Engineer: Which surface of the target, the MAF1 repressor of RNA polymerase III, does this minibinder cover?

Target: MKLLDNLNLEFISDALSVETGDCRIEGRIESYSCKMAGHDKRLFKSLSNEPGMAPNDLQALSPPTDTHSPSRQHSDEGEGPLCDTISTKTLFYLISTLNASFQPDYDFSNAKSDEFSKEPSLQWVMNAVDSQLFAALGEQYSGLKTQLWSTADEEISLADCHIYSYNPDLSCDPFGEEGCIWSFNYFLYNHKMKRILFFTCKATR

Starting binder: MSLFDRLVDEAVDFMRRFLAEARREGRPVSLIEIMEEFYEEAQADMPGLDDDDPDLIALMFWEIVKEAHRRLRRERRAQ

In silico complex, binder last:
């Protein structure tokens, strides 16, 4: 992943870094070019070797491999029938975006696919972001809202995106630390442009 | 406890039961399907829920289900 220069996104990110007396808001919006470097290729191969990513059945036309893959599947116990899958390539770029955005202090290479959700609607994502930021920033956000979404649309073409969210369940990432009140992490992925717009925001006491 | 937090607690219990039944039937389900079924159950128990803006209600239940799923994953890891 390669961070792209965008002064308008940098301005918006600076405006989303605010102290409110009771908490600190840290927001940023970043544009990434989807590129696979040497380290990224190793991660991609690791994800592609997961048992749930390859056909493996006695009815398959190919013979079963004689390799024994470690069990790396998401827990099927209790959640087993969930079918909301994200492609290996998409998951690779989402994880690589997190690693690029939060380096060097955090490493997301072990993130599970069930920590990510595909968002059903751009409008739901925009409403969720607007609602959260207006509640936190009030009129400060009202003055920023139009610039945020127009700049995002100019960068990524919002209507052409598939949208994902990252909803971690661990205390070892930046969102599970003590004092975190709320956070959101959205990925707006334009496959034709080979770009991801990453919007992350966190409130801490 | 906020209404959101109460609905998340109920959604965790609902999701646990719903997934257990789907597993016994051998059928796949989506989070959207779980959200829709949970909304129907909640609507039956909460008069006036359907008086609000449908898009805002759908968004609220989507957020509830994402949070309930996060809690269920965390519960299962803790054993």
């Amino acid at each position: 992943m390669k961070l792209l220069d965008n002064l308008n996104l940098e301005f918006i990110s600076d405006a989303l870094s605010v102290e409110t007396g009771d908490c600190r808001i840290e927001g940023r919006i970043e544009s990434y070019s989807c590129k696979m470097a040497g380290h990224d290729k190793r991660l991609f191969k690791s994800l592609s070797n997961e048992p749930g990513m390859a056909p493996n059945d006695l009815q398959a036309l190919s013979p079963p491999t004689d390799t024994h893959s470690p069990s790396r599947q998401h827990s099927d116990e209790g959640e087993g029938p969930l079918c909301d899958t994200i492609s290996t390539k998409t998951l690779f770029y989402l994880i690589s975006t997190l690693n690029a955005s939060f380096q060097p202090d955090y490493d997301f290479s072990n993130a599970k696919s069930d920590e990510f959700s595909k968002e059903p609607s751009l409008q739901w994502v925009m409403n969720a972001v607007d609602s959260q930021l207006f509640a936190a920033l009030g009129e400060q956000y009202s003055g920023l809202k139009t610039q945020l979404w127009s700049t995002a649309d100019e960068e990524i073409s919002l209507a052409d995106c598939h949208i994902y969210s990252y909803n971690p369940d661990l205390s070892c990432d930046p969102f599970g630390e003590e004092g975190c009140i709320w956070s959101f992490n959205y990925f707006l992925y334009n496959h034709k442009m080979k770009r991801i717009l990453f919007f992350t925001c966190k409130a801490t006491r | 406890m906020s209404l959101f937090d109460r609905l998340v607690d109920e959604a965790v219990d609902f999701m646990r039961r719903f997934l257990a039944e789907a597993r016994r039937e051998g059928r796949p389900v989506s989070l959207i399907e779980i959200m829709e079924e949970f909304y129907e159950e909640a609507q039956a128990d909460m008069p006036g829920l359907d008086d609000d803006d449908p898009d805002l209600i759908a968004l609220m239940f989507w957020e509830i289900v994402k949070e309930a799923h996060r809690r269920l994953r965390r519960e299962r890891r803790a054993q």

Analyst: It covers a loop bearing proline and leucine, a helix presenting a tryptophan, and several acidic side chains. All structures and binding outcomes here come from computation, not measurement.

Engineer: The first trial is P28R, in a binder loop where proline touches target C83. What is the expected outcome?

Analyst: Probably unchanged binding. Arginine also touches C83, apparently adding little, so the baseline stays.

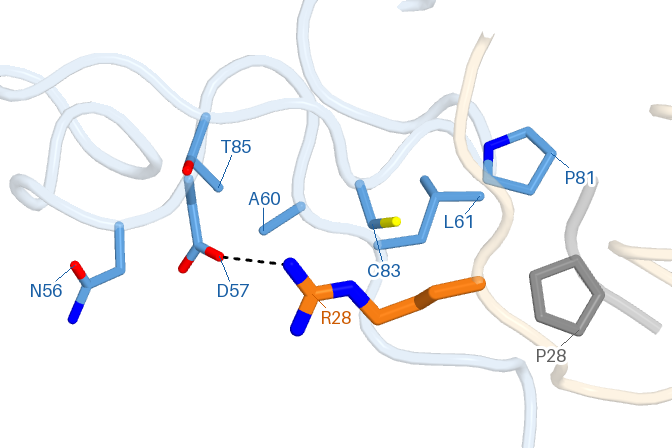
P28R near target P81 and C83, with the old side chain gray, the new one orange and target residues blue. Each close-up shows one of several predicted models, with close polar atoms joined by dashes; the description keeps to bonds found in a majority of the models.

Engineer: Binder A58, in helix 3, rests against target W124. Would ordering A58G give me a better binder?

Analyst: Yes, a better one is predicted, and A58G enters the baseline. Glycine only grazes W124, while binder R23 gains a hydrogen bond to the target's E77 backbone. Removing the methyl may let the helix settle differently, but the contacts give no clear explanation.

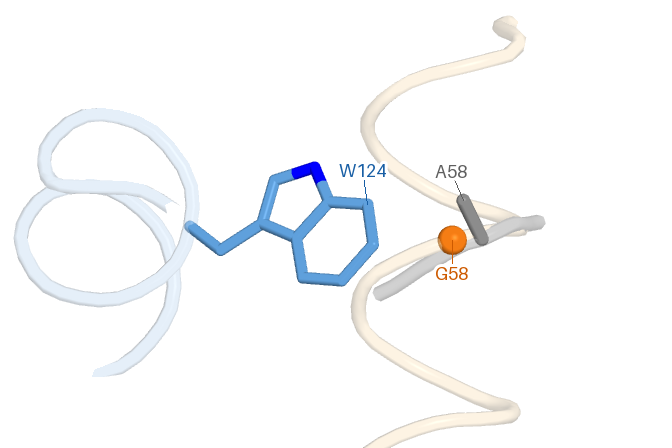
A58G beside target W124.

Engineer: Binder R23, in helix 1, has that bond, and K66, in helix 3, forms a salt bridge with target E119. Predict the consequence of R23Q with K66D.

Analyst: Probably much weaker engagement, with no reliable bound arrangement. Aspartate facing E119 would turn attraction into repulsion, a plausible cause, though the edits are not separated.

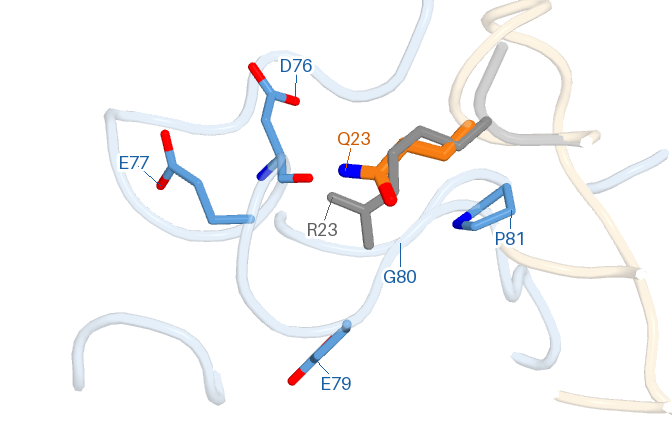
R23Q laid onto the earlier pose, near target E77 and P81.

Engineer: Binder L59, in helix 3, lies against target W124, N127 and A128. Would L59D lose grip?

Analyst: Yes, its predicted grip loosens greatly, and it cannot be placed with confidence. Burying a charge beside the tryptophan ring likely costs too much lost hydration.

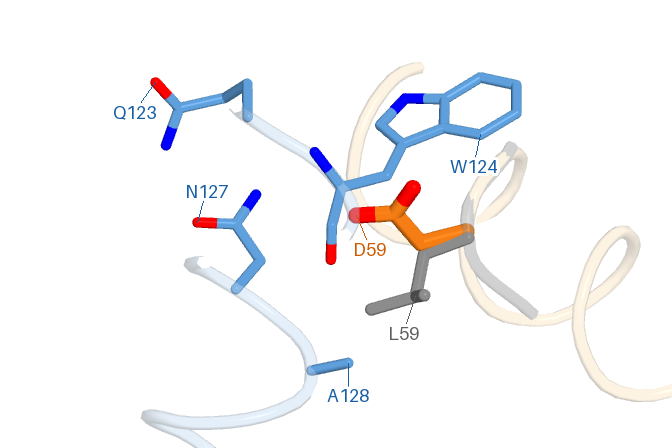
L59D laid onto the earlier pose, near target W124, N127 and A128.

Engineer: Binder L31, in helix 2, touches target L82, and its backbone hydrogen-bonds to target D84. What should I expect from L31I?

Analyst: Diminished binding is predicted. The backbone bond survives, but the L82 contact goes, as do binder contacts with target E77 and G78. Isoleucine branches closer to the backbone, which may fit this spot poorly.

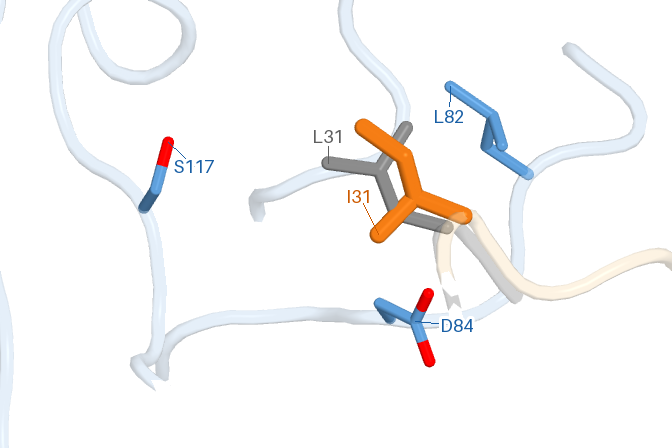
L31I near target L82, D84 and S117.

Engineer: Binder R77, in helix 3, touches target K112 and pairs with target D169. Is R77A worth ordering?

Analyst: No, it is predicted to be a far worse binder. Alanine holds no lasting contact, and although binder R70 reaches target N167, the E77 and G78 contacts disappear. Losing the salt bridge is the likely cost.

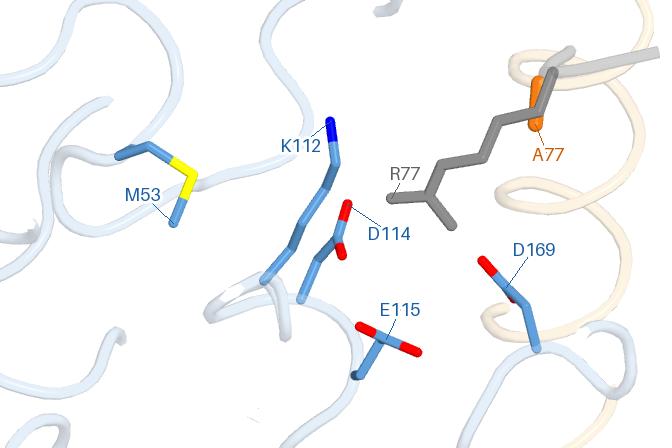
R77A near target K112 and D169.

Engineer: Binder H69, in helix 3, sits against target L82 and D114. Predict what H69W does to engagement.

Analyst: Much weaker engagement is expected. Tryptophan reaches target P63 and P64 and bonds to the D114 backbone, but the binder shifts, and its L19 and A22 leave target P81. The larger ring seems to pry it from its seat.

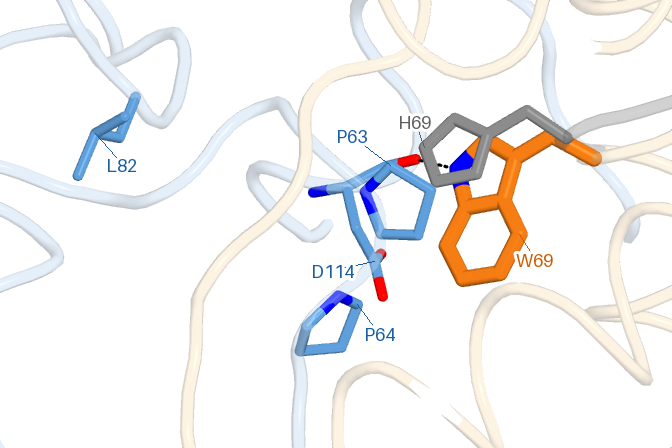
H69W among target P63, P64, L82 and D114.

Engineer: Now P28R returns with L31K. The proline touches target C83, and the leucine meets L82 and D84. Would this variant lose grip?

Analyst: No, its modelled grip tightens, and both edits join the baseline. R28 touches C83. K31 keeps leucine's contacts, lies against D84 and hydrogen-bonds to target S117. Binder D55 also gains target W124, and R77 gains target L170. Since P28R alone is neutral earlier, lysine probably drives the gain, its flexible stem suiting L82 and its charged tip the polar neighbors.

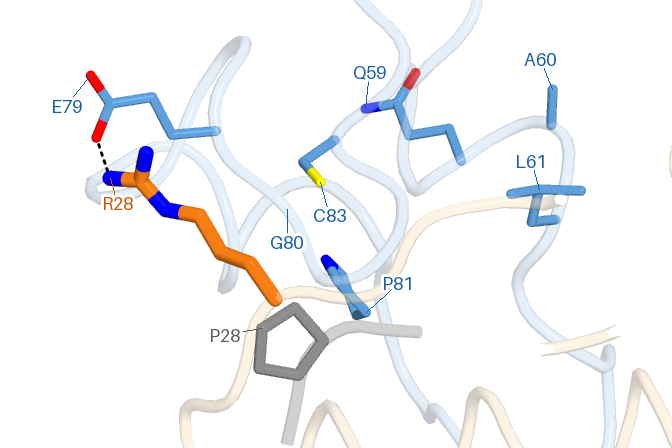
P28R near target P81 and C83.

Engineer: In helix 3, binder R73 bonds to the backbones of target D114 and N167 and pairs with D169, which binder R74 only brushes. What is the expected outcome of R73T with R74Y?

Analyst: Probably greatly diminished binding. Threonine touches D114 and bonds to target E79, tyrosine skims D114, and the binder shifts. Dismantling the R73 network is the likelier cause, though neither edit is isolated.

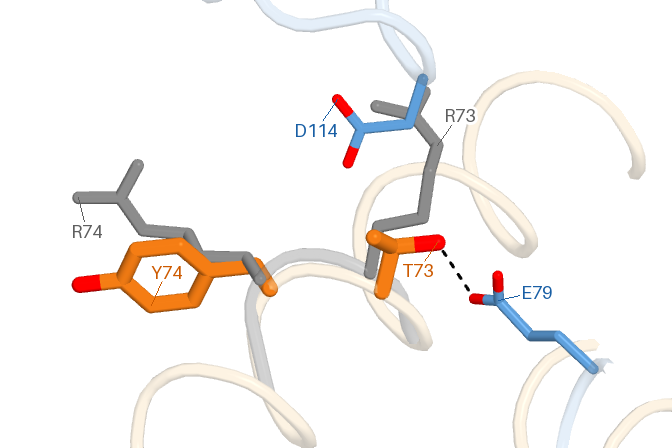
R73T and R74Y near target E79 and D114, with the old binder laid onto the new pose.

Engineer: Also in helix 3, binder E63 sits near the like-charged target E119, and R70 touches target P168 and D169. Would ordering E63G with R70K improve on the baseline?

Analyst: No, the prediction is a worse binder. Glycine makes no stable contact, and lysine keeps only D169. Lost packing or a more flexible helix may outweigh any relief from repulsion.

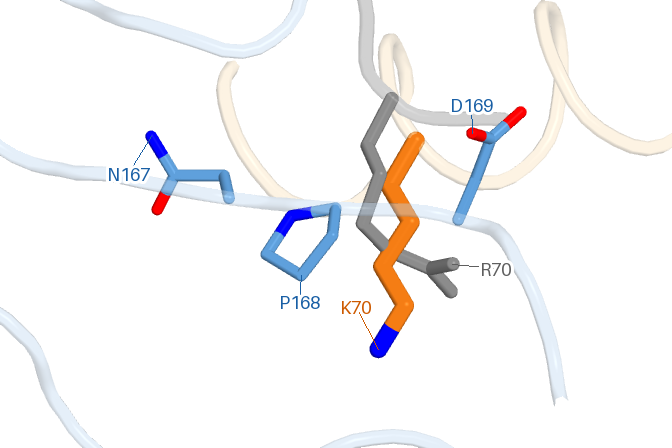
R70K beside target N167, P168 and D169.

Engineer: Binder loop residue S30 skims target L82, C83 and D84. Predict the consequence of S30A.

Analyst: Probably no change in engagement, so serine stays. Alanine skims the same residues, suggesting the hydroxyl contributes little.

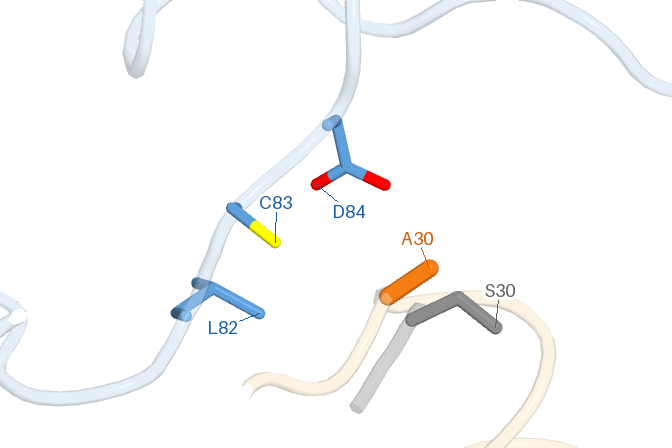
S30A beside target L82, C83 and D84.

Engineer: Binder W62, in helix 3, nestles against target S117, E119, P120 and W124, hydrogen-bonding to E119. Would W62Y lose grip?

Analyst: Yes, the computed grip loosens sharply. Tyrosine keeps P120 and W124 and bonds to the target's K118 backbone, but gives up S117 and E119. Binder D55 and R77 also lose W124 and L170, respectively. The smaller ring presumably cannot span the site.

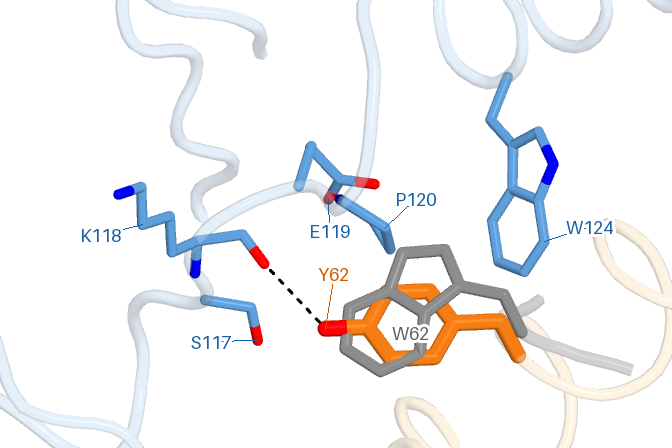
W62Y among target K118, E119, P120 and W124.

Engineer: Back to binder L59, against target W124, N127 and A128. What is the expected outcome of L59A?

Analyst: Probably improved binding, and the edit joins the baseline. Alanine touches only W124, but binder I32 now reaches that ring too, while binder D55 gains target Q123 and a backbone hydrogen bond to N127. A small side chain may allow a closer approach without aspartate's charge penalty.

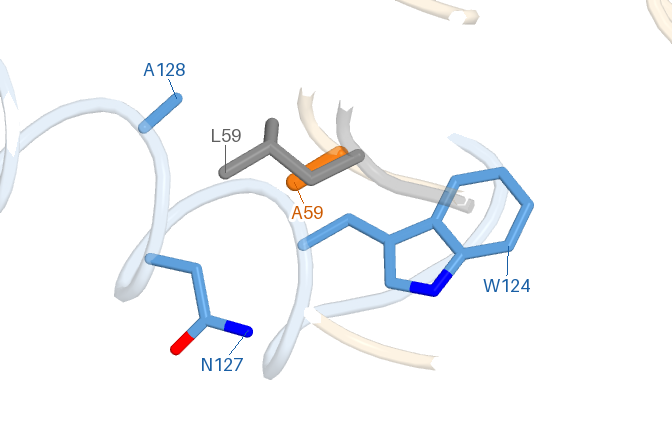
L59A beside target W124, N127 and A128.

Engineer: Binder R23 now touches target P81, and R70 spans target N167, P168 and D169. Would R23M with R70K give me a better binder?

Analyst: No, an equivalent one is predicted, so neither is kept. Methionine retains P81, lysine holds only D169, and binder K31 slips off L82. This tolerance hints that E63G causes the earlier decline, though the baselines differ.

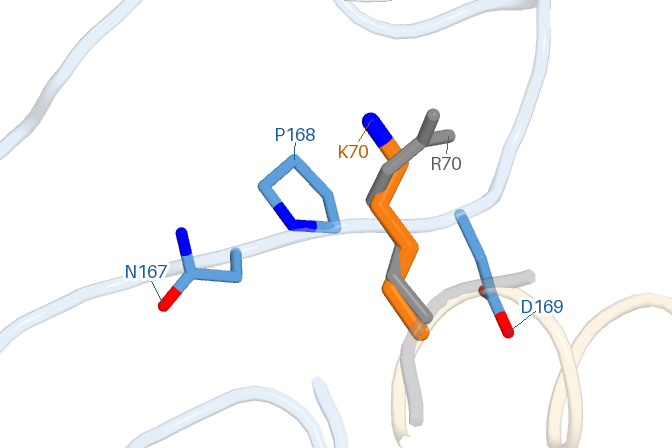
R70K near target N167, P168 and D169.

Engineer: Binder loop residue V29 pairs its backbone with those of target P81 and C83, while R23 touches P81. Predict the effect of R23E with V29A.

Analyst: Probably no change in engagement, and the baseline stands. Glutamate still touches P81 and alanine keeps the backbone bonds, so neither contact seems to need its original side chain.

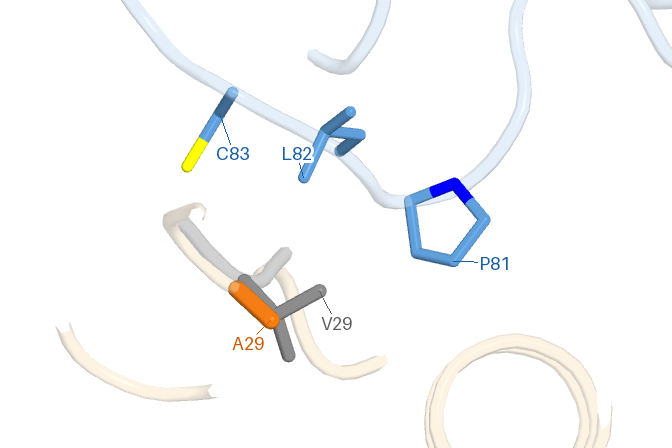
V29A beside target P81, L82 and C83.

Engineer: Binder D55, in helix 3, touches target Q123 and W124, hydrogen-bonding to W124 and, through its backbone, N127. Would D55Q lose grip?

Analyst: No, its predicted grip stays about the same, and aspartate remains. Glutamine loses the packing against W124 but keeps Q123 and the hydrogen bonds, so the charge appears dispensable.

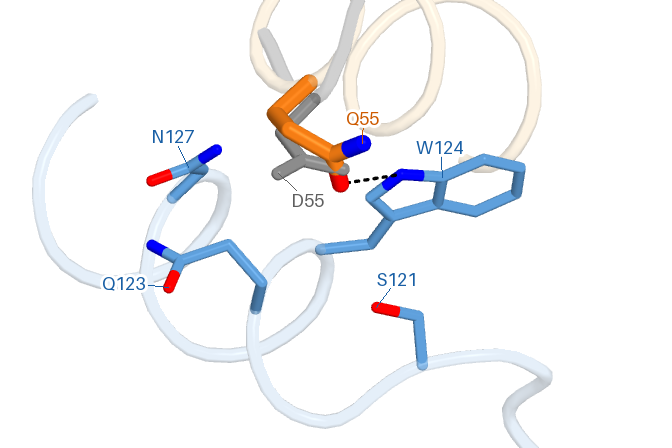
D55Q near target Q123, W124 and N127.

Engineer: Which design comes out best?

Analyst: The one carrying P28R, L31K, A58G and L59A. It is predicted to bind far better than the start, with a confidently modelled interface.

Final binder: MSLFDRLVDEAVDFMRRFLAEARREGRRVSKIEIMEEFYEEAQADMPGLDDDDPDLIGAMFWEIVKEAHRRLRRERRAQ

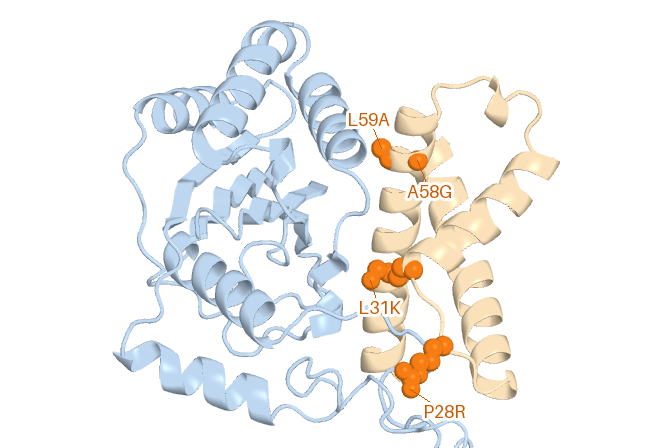
The final complex, with the target pale blue, the binder pale orange and side chains that differ from the start as orange spheres.

Engineer: What does this target want from a binder?

Analyst: Around target P120 and W124, the predictions favor tryptophan at binder position 62 and small, uncharged residues at 58 and 59. Along the target loop from P81 to D84, they favor backbone pairing at binder position 29, nonpolar contacts from L19 and A22, and probably lysine at 31. The acidic surface suits positive charge, with binder R73 and R77 facing target D169 and K66 facing target E119, though only R77 is edited alone.

Binder positions 23, 28, 29, 30 and 55 tolerate some substitution. The predictions argue against aspartate at 59, isoleucine at 31, tyrosine at 62, tryptophan at 69, and removing or reversing the charges that pair with E119 and D169.